The surface this binder covers, on a DUF2262 domain-containing protein from Eikenella corrodens, is a stretch of strands bordered by loops and both ends of the chain. It mixes nonpolar side chains with acidic and basic ones.

Target sequence: MDMLATPLGEWARVREETTGRVFLVGKFLQMPVSVELESADIEQVDFDFIQDKVSKFAQIKRQTELFFEHIARNSSDLLGLAAGARLADCRDCIACPEFAFGSGAGSWSIVYRESVFPISEPYGILVNYFGDDVVGFEDISDAEEC

Starting binder: MSDKEMVKIAEEIIDILEYILEQVENSDGSMGKEEKELMAKILRTLIVALDVFIFLIRRKHYKR

Folding the sequences together gives this model.
């Protein structure tokens, strides 16, 4: 692990020993952020993109809530809700974001460590984005410790 | 100790370190500028190391 100055603060570069994957890890606006580094070099990281997405989290969260509201109405079983369960809206249905960025242009994710949905136990719910748009989500409740 | 328990303890330690950092940065004359800067750097480094520890534990669950 070594410390690097970035436009968003002083962040750590760390290698995950089990996979050999390299990450840049830090916080911006008091929210955790990670970036996977394919070349271990930070020169190719789009810090402006990261800054933009973290800075507009309120907008991103609201769009994500509306996305889940649609799923809860039309396919509630995908969220682990009981048959016939009803949600009036999904305001504040997700919390505790962890931002994850990769080397791909425009694609990124948030893990919401807490939500009202049963599938978020015990590891949270992973939401995928492209640009400002919600692309989908993943049930990670059955993830293995590796 | 479970992953969840280890993360909880690490988060509690981070809260303590952030409090101490705030006290160091706001101290009113008992500590010189260079001493404040060194202590703040040490505290920030410890906080980052704990943040990395938490990240590595949680990453195992995300499989990404």
């Amino acid at each position: 692990m070594d410390m690097l100055a970035t436009p968003l603060g002083e962040w750590a570069r760390v290698r995950e020993e089990t996979t050999g994957r390299v990450f840049l890890v830090g916080k911006f606006l008091q929210m955790p952020v990670s970036v996977e580094l394919e070349s271990a070099d930070i020169e190719q990281v789009d810090f402006d993109f990261i800054q933009d997405k973290v800075s507009k989290f309120a907008q991103i969260k609201r769009q994500t809530e509306l996305f889940f509201e649609h799923i809860a109405r039309n396919s509630s079983d995908l969220l682990g809700l009981a048959a016939g369960a009803r949600l009036a809206d999904c305001r504040d249905c997700i919390a505790c974001p962890e931002f994850a960025f990769g080397s791909g242009a425009g694609s990124w994710s948030i893990v919401y460590r807490e939500s009202v949905f049963p599938i978020s136990e015990p590891y949270g719910i992973l939401v995928n984005y492209f640009g400002d748009d919600v692309v989908g989500f993943e049930d990670i409740s059955d993830a293995e410790e590796c | 100790m479970s992953d969840k328990e280890m993360v909880k303890i690490a988060e509690e330690i981070i809260d303590i370190l952030e409090y101490i950092l705030e006290q160091v940065e706001n101290s009113d004359g008992s500590m010189g500028k260079e001493e404040k800067e060194l202590m703040a750097k040490i505290l920030r480094t410890l906080i980052v190391a704990l943040d990395v520890f938490i990240f590595l534990i949680r990453r195992k669950h995300y499989k990404r």

The binder is a 64-residue, two-helix minibinder that lays mainly its second helix against the strands. All structures here are computed models, and all binding outcomes are predictions drawn from them. Each round mutates the working design, the best so far, beginning with the starting binder. Residues belong to the binder unless marked as the target's.

## Round 1

Problem: Should I expect F55N+L56M+R58K to leave binding intact, or change it?

Solution: Change it, much for the worse, the prediction says. On helix 2, F55 lies against target F23, V25 and S34, L56 against target V14 and E16, and R58 pairs with target E98. The variant has no reliable placement. Trading a large ring for a small amide may matter, but three changes cloud the cause.

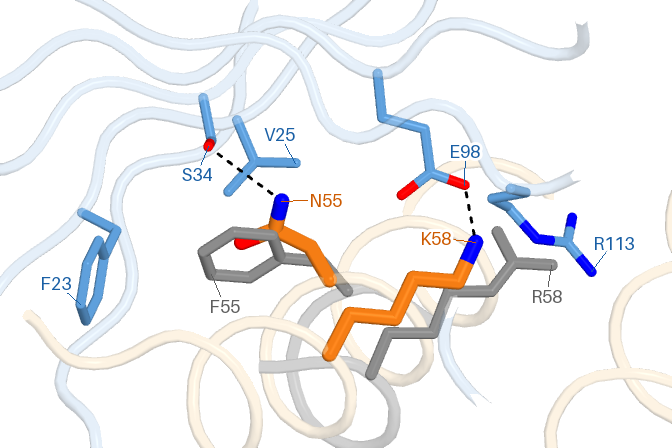
R58K and F55N beside target F23, V25, S34, E98 and R113, with old side chains gray, new ones orange and target residues blue. These views use one predicted model apiece and draw its polar contacts as dashes; the text follows the consensus of the predictions, so the two can differ.

## Round 2

Problem: Can E11R+R58Y+Y62F be regarded as beneficial?

Solution: No, it is predicted to be detrimental. R11, on helix 1, brings positive charge against target R113. Y58 gains packing but gives up the salt bridge to target E98, and F62 lacks the hydroxyl that bonded to that same glutamate. Leaving it without either partner may be costly.

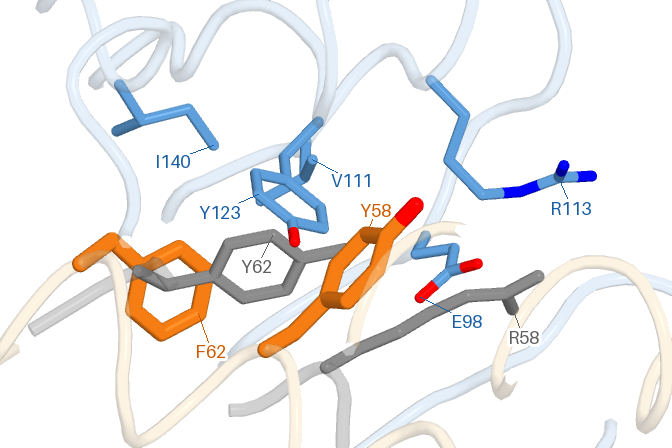
Y62F and R58Y with target E98, V111, R113, Y123 and I140.

## Round 3

Problem: Does K63N favour or disfavour binding?

Solution: It does neither in the model. Position 63 lies in the binder's tail, where neither lysine nor asparagine holds a lasting contact.

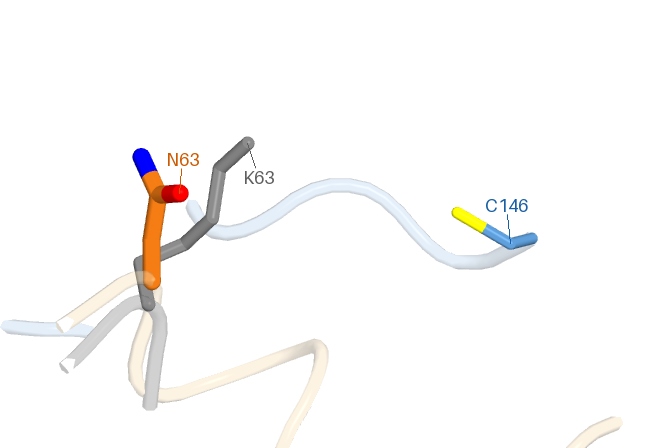
K63N with target C146.

## Round 4

Problem: Is K63W harmful or helpful?

Solution: Neither, by prediction. The tryptophan reaches target A100, while neighbouring R64 trades packing on target L126 for a salt bridge to target D142. The tail seems to rearrange without net gain. The starting binder remains the working design.

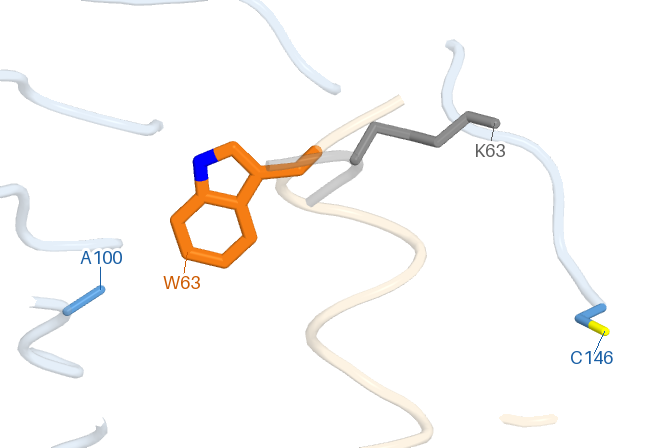
K63W with target A100 and C146.

## Round 5

Problem: Evaluate A49S+K60Q+R64Q: better binder, worse, or equivalent?

Solution: A worse predicted binder. Position 49 only grazes target M1 either way, and Q60 drops a faint contact with target E144. The clearest loss is at the tail, where Q64 gives up R64's backbone hydrogen bond with target R21 and packing on target L126. Removing two positive charges near acidic residues may also contribute.

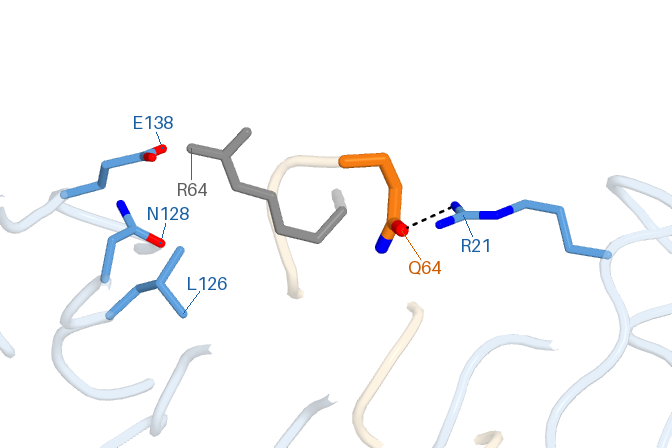
R64Q with target R21, L126, N128 and E138.

## Round 6

Problem: Is the F55V variant worse at binding than the working design?

Solution: Yes, it is computed to be worse. Valine keeps target V25 but no longer reaches target F23 or S34. The binder shifts, breaking the R59 salt bridge to target E16 and the Y62 hydrogen bond to target E98. The large ring probably helps seat the whole helix.

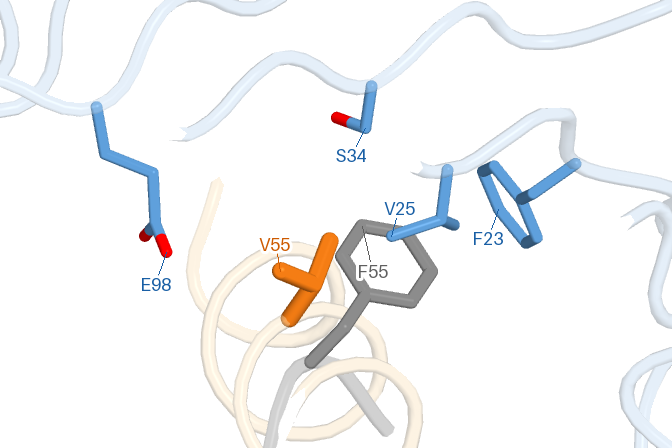
F55V with target F23, V25, S34 and E98.

## Round 7

Problem: Should I expect D3R+E11S to preserve binding, or change it?

Solution: Expect a change for the worse. On helix 1, R3 replaces a like-charge approach to target E145 with a hydrogen bond to its backbone, and S11 loses a marginal contact with target R113. L56 also slips off target E16. These mixed changes do not clearly explain the decline.

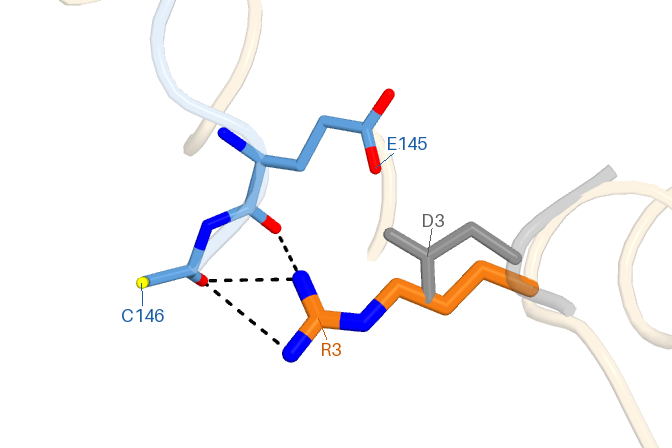
D3R with target E145 and C146.

## Round 8

Problem: Can V48W+K60Y be considered beneficial?

Solution: No, the model finds it strongly detrimental. V48, on helix 2, rests against target M3, whereas K60 hardly meets the target. With both made aromatic, no dependable complex emerges. Crowding at 48 is plausible, though unproven.

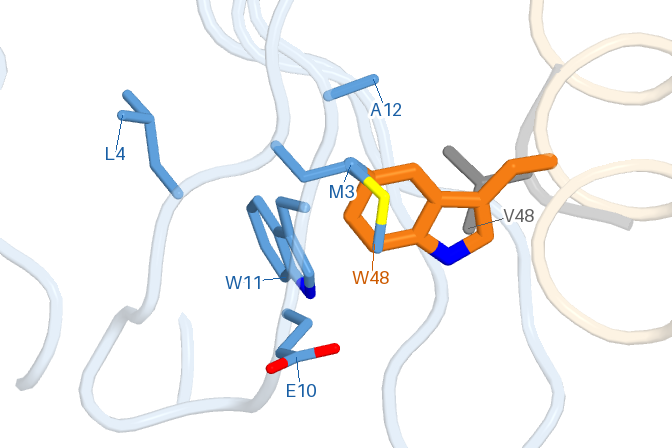
V48W with target M3, L4, E10, W11 and A12.

## Round 9

Problem: Comment on whether F55Y favours or disfavours binding.

Solution: It is predicted to do neither. Tyrosine keeps all three of phenylalanine's partners and adds a hydrogen bond to target S34. Set beside valine, this suggests that the ring matters and the hydroxyl is optional. F55 stays.

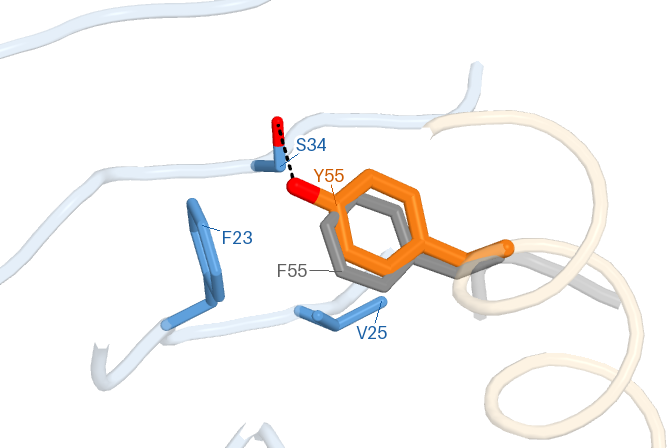
F55Y with target F23, V25 and S34.

## Round 10

Problem: Is V48G harmful or helpful?

Solution: Helpful, according to the model. Glycine gives up valine's packing on target M3 and only brushes that area, but A49 now settles against target M1. Glycine usually destabilises a helix, yet here removing bulk may let the surfaces fit more closely. V48G enters the working design.

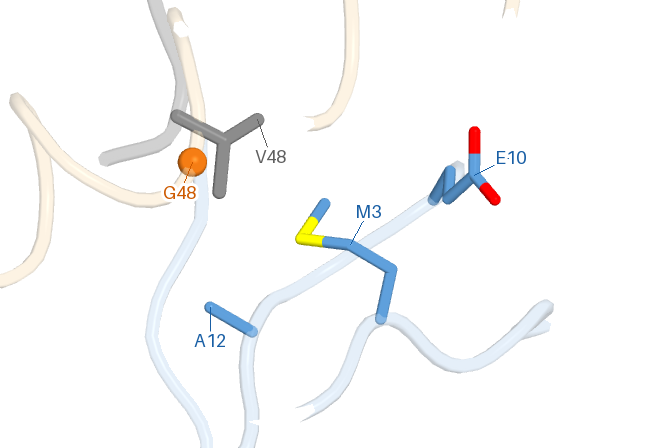
V48G with target M3, E10 and A12.

## Round 11

Problem: Evaluate T45I+R59F: better, worse, or equivalent?

Solution: Worse, as computed. Position 45 on helix 2 skims target M1 and M3 before and after. F59 lies against target E16, T19, R21 and F23, but loses arginine's salt bridge to that glutamate. A purely nonpolar ring may suit these charged neighbours poorly.

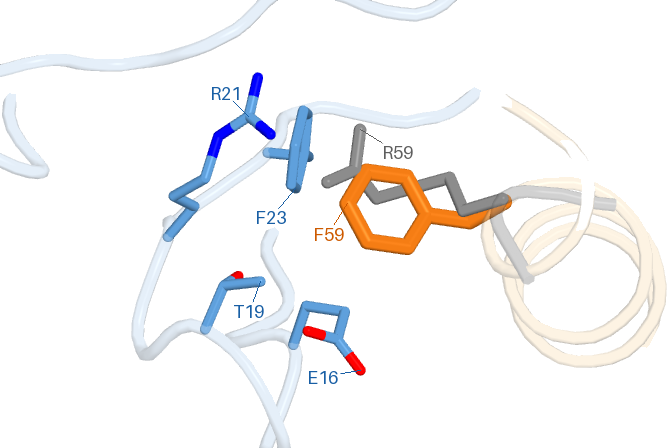
R59F with target E16, T19, R21 and F23.

## Round 12

Problem: Does the R59Y variant bind worse than the working design?

Solution: No, it is predicted to be equivalent. Tyrosine also forfeits the salt bridge, but it packs against target E16 and F23 and hydrogen-bonds to target R21, whose charge arginine shared. That polar contact, impossible for phenylalanine, may balance the loss. R59 is kept.

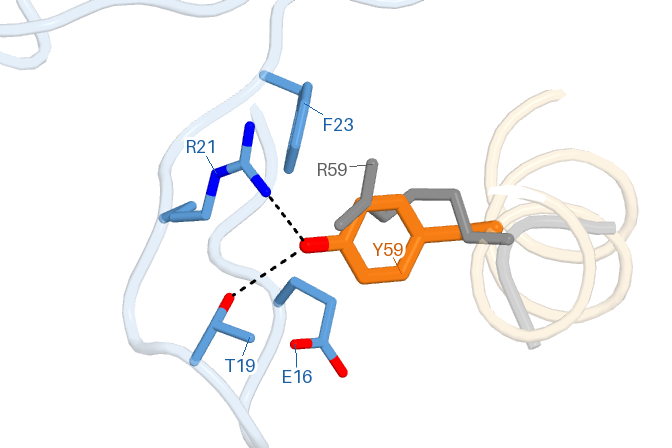
R59Y with target E16, T19, R21 and F23.

## Round 13

Problem: Should I expect E18Q+F55L to leave binding intact, or alter it?

Solution: Alter it, with a large predicted loss. Glutamine removes the charge with which E18, on helix 1, pairs with target K27, and leucine removes the ring at 55. The model cannot place this variant with confidence. That fits the valine result, though either mutation could be responsible.

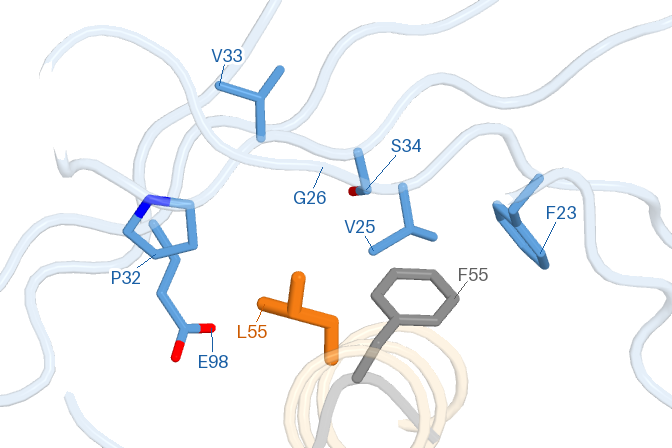
F55L with target F23, V25, P32, S34 and E98.

## Round 14

Problem: Can T45I+R58N+R59Y be regarded as beneficial?

Solution: Yes, the prediction is that it is. I45 remains peripheral, and Y59 again bonds to target R21. N58 swaps the salt bridge to target E98 for a hydrogen bond and removes a positive charge beside target R113. On helix 1, D3 gains contacts with target C146 and K4 pairs with target E121. Since R59Y alone was neutral, relief of repulsion at 58 is a reasonable guess, but it is never tested separately. All three join the working design.

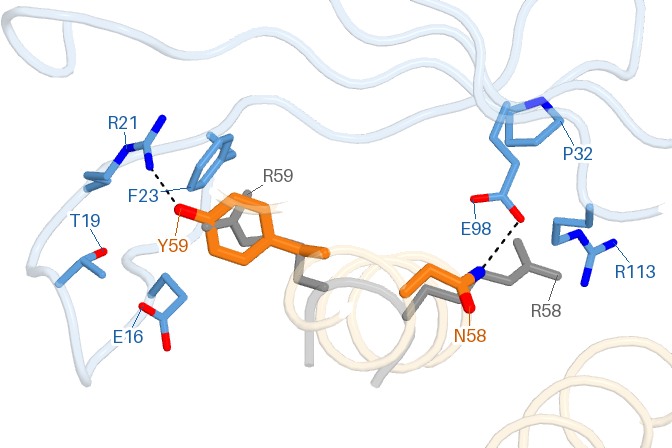
R59Y and R58N with target E16, R21, F23, E98 and R113.

## Round 15

Problem: Does V7E+E18Y+Y62F favour or disfavour binding?

Solution: It strongly disfavours predicted binding. The binder adopts a different orientation, with Y18 meeting target S75 and D77 in place of the salt bridge to target K27. E7 loses valine's light touch on target R113, and F62 leaves target V111, L126 and I140. The lost packing may follow from the move itself.

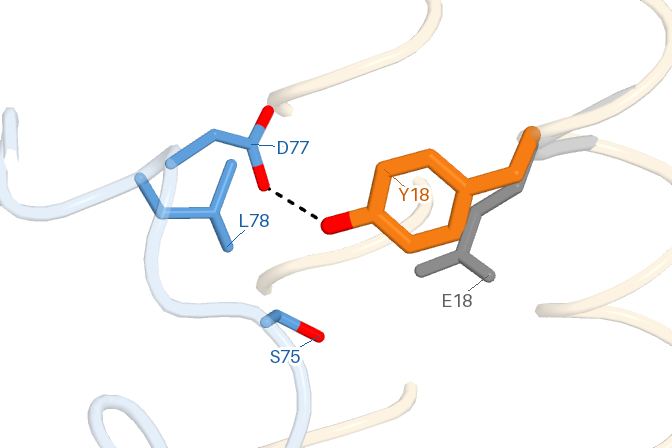
E18Y with target S75, D77 and L78, the old binder laid onto the new pose.

## Round 16

Problem: Is E11Y+K63R harmful or helpful?

Solution: Helpful, it appears from the model. E11 pairs with target R113 but sits near the like charge of target E98. Uncharged Y11 suits both, packing on the arginine and hydrogen-bonding to the glutamate. R63 firms up a slight contact with target T18 and adds a salt bridge to target E16. Either could supply the gain, and both enter the working design.

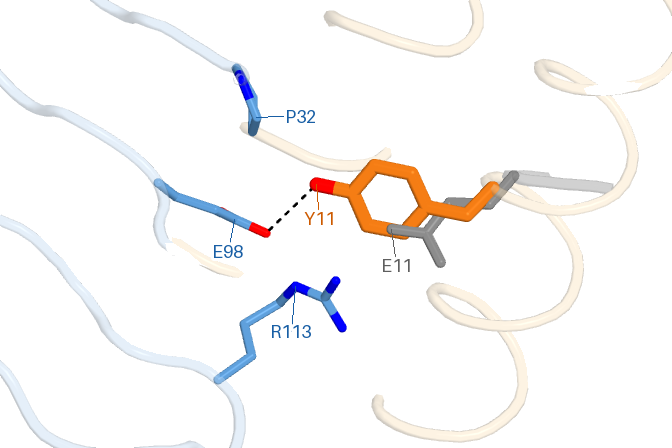
E11Y with target P32, E98 and R113.

## Round 17

Problem: Evaluate Y11E+V52A: better, worse, or equivalent?

Solution: Equivalent, by prediction. E11 regains its salt bridge to target R113, while A52 on helix 2 keeps target V14 but loses target M1 and V25. Unless the effects cancel, neither Y11 nor V52 is essential. The working design is unchanged.

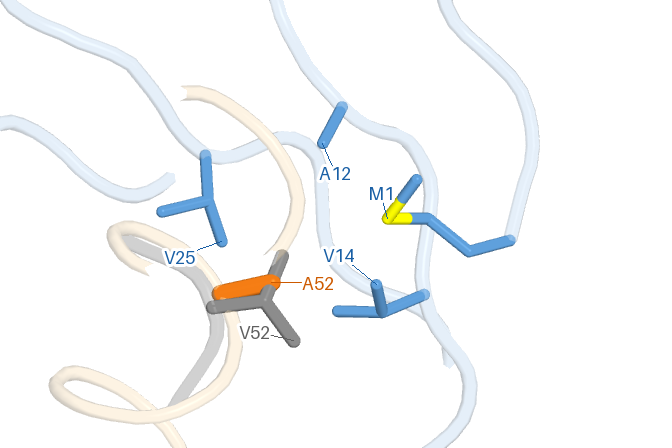
V52A with target M1, A12, V14 and V25.

## Round 18

Problem: Is the D51N+L56A variant worse at binding than the working design?

Solution: Yes, the model rates it worse. On helix 2, neutral N51 loses the salt bridge to target K27, and A56 is too short to reach target E16. R63 also leaves target T18. Any of these losses could contribute, and the mutations are not kept.

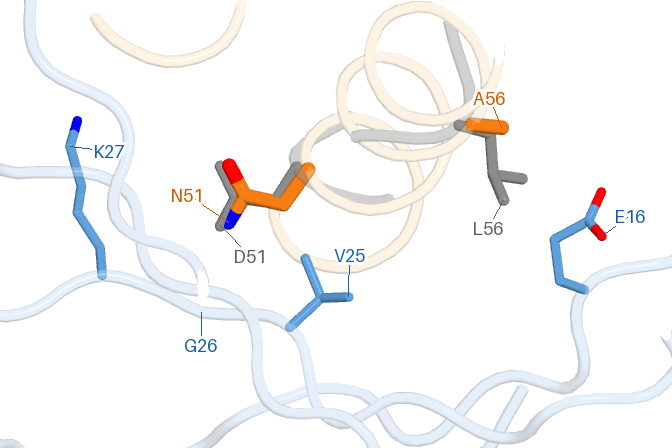
D51N and L56A with target E16, V25, G26 and K27.

## What the predictions favour

The best design overall comes from round 16 and carries E11Y+T45I+V48G+R58N+R59Y+K63R. Its modelled complex is confident, and its predicted binding is far better than the starting binder's.

Final binder: MSDKEMVKIAYEIIDILEYILEQVENSDGSMGKEEKELMAKILRILIGALDVFIFLINYKHYRR

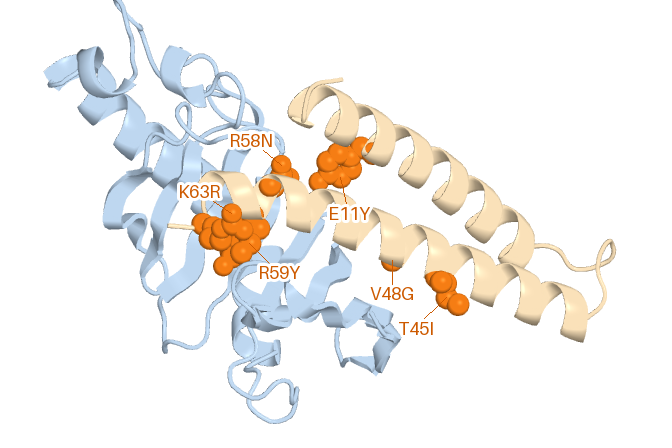
The whole final complex, with the target pale blue, the binder pale orange and side chains that differ from the start as orange spheres.

The predictions favour an aromatic ring at 55, phenylalanine or tyrosine, over target F23, V25 and S34, and minimal bulk at 48 near target M3. These preferences have the clearest support, from single mutations.

Combined mutations suggest the rest. Acidic residues at 18 and 51 pair with target K27, L56 covers target E16, and Y62 rests on target V111, L126 and I140. Where the target sets opposite charges together, uncharged hydrogen-bonding side chains fit well: N58 and Y11 by target E98 and R113, and Y59 by target E16 and R21, although E11 and R59 also serve. In the tail, R63 supplies a charge partner for target E16.

The models argue against losing the ring at 55 and, less firmly, against a bulky residue at 48, a ring with no polar group at 59, a positive charge at 11 and removal of the acids facing target K27.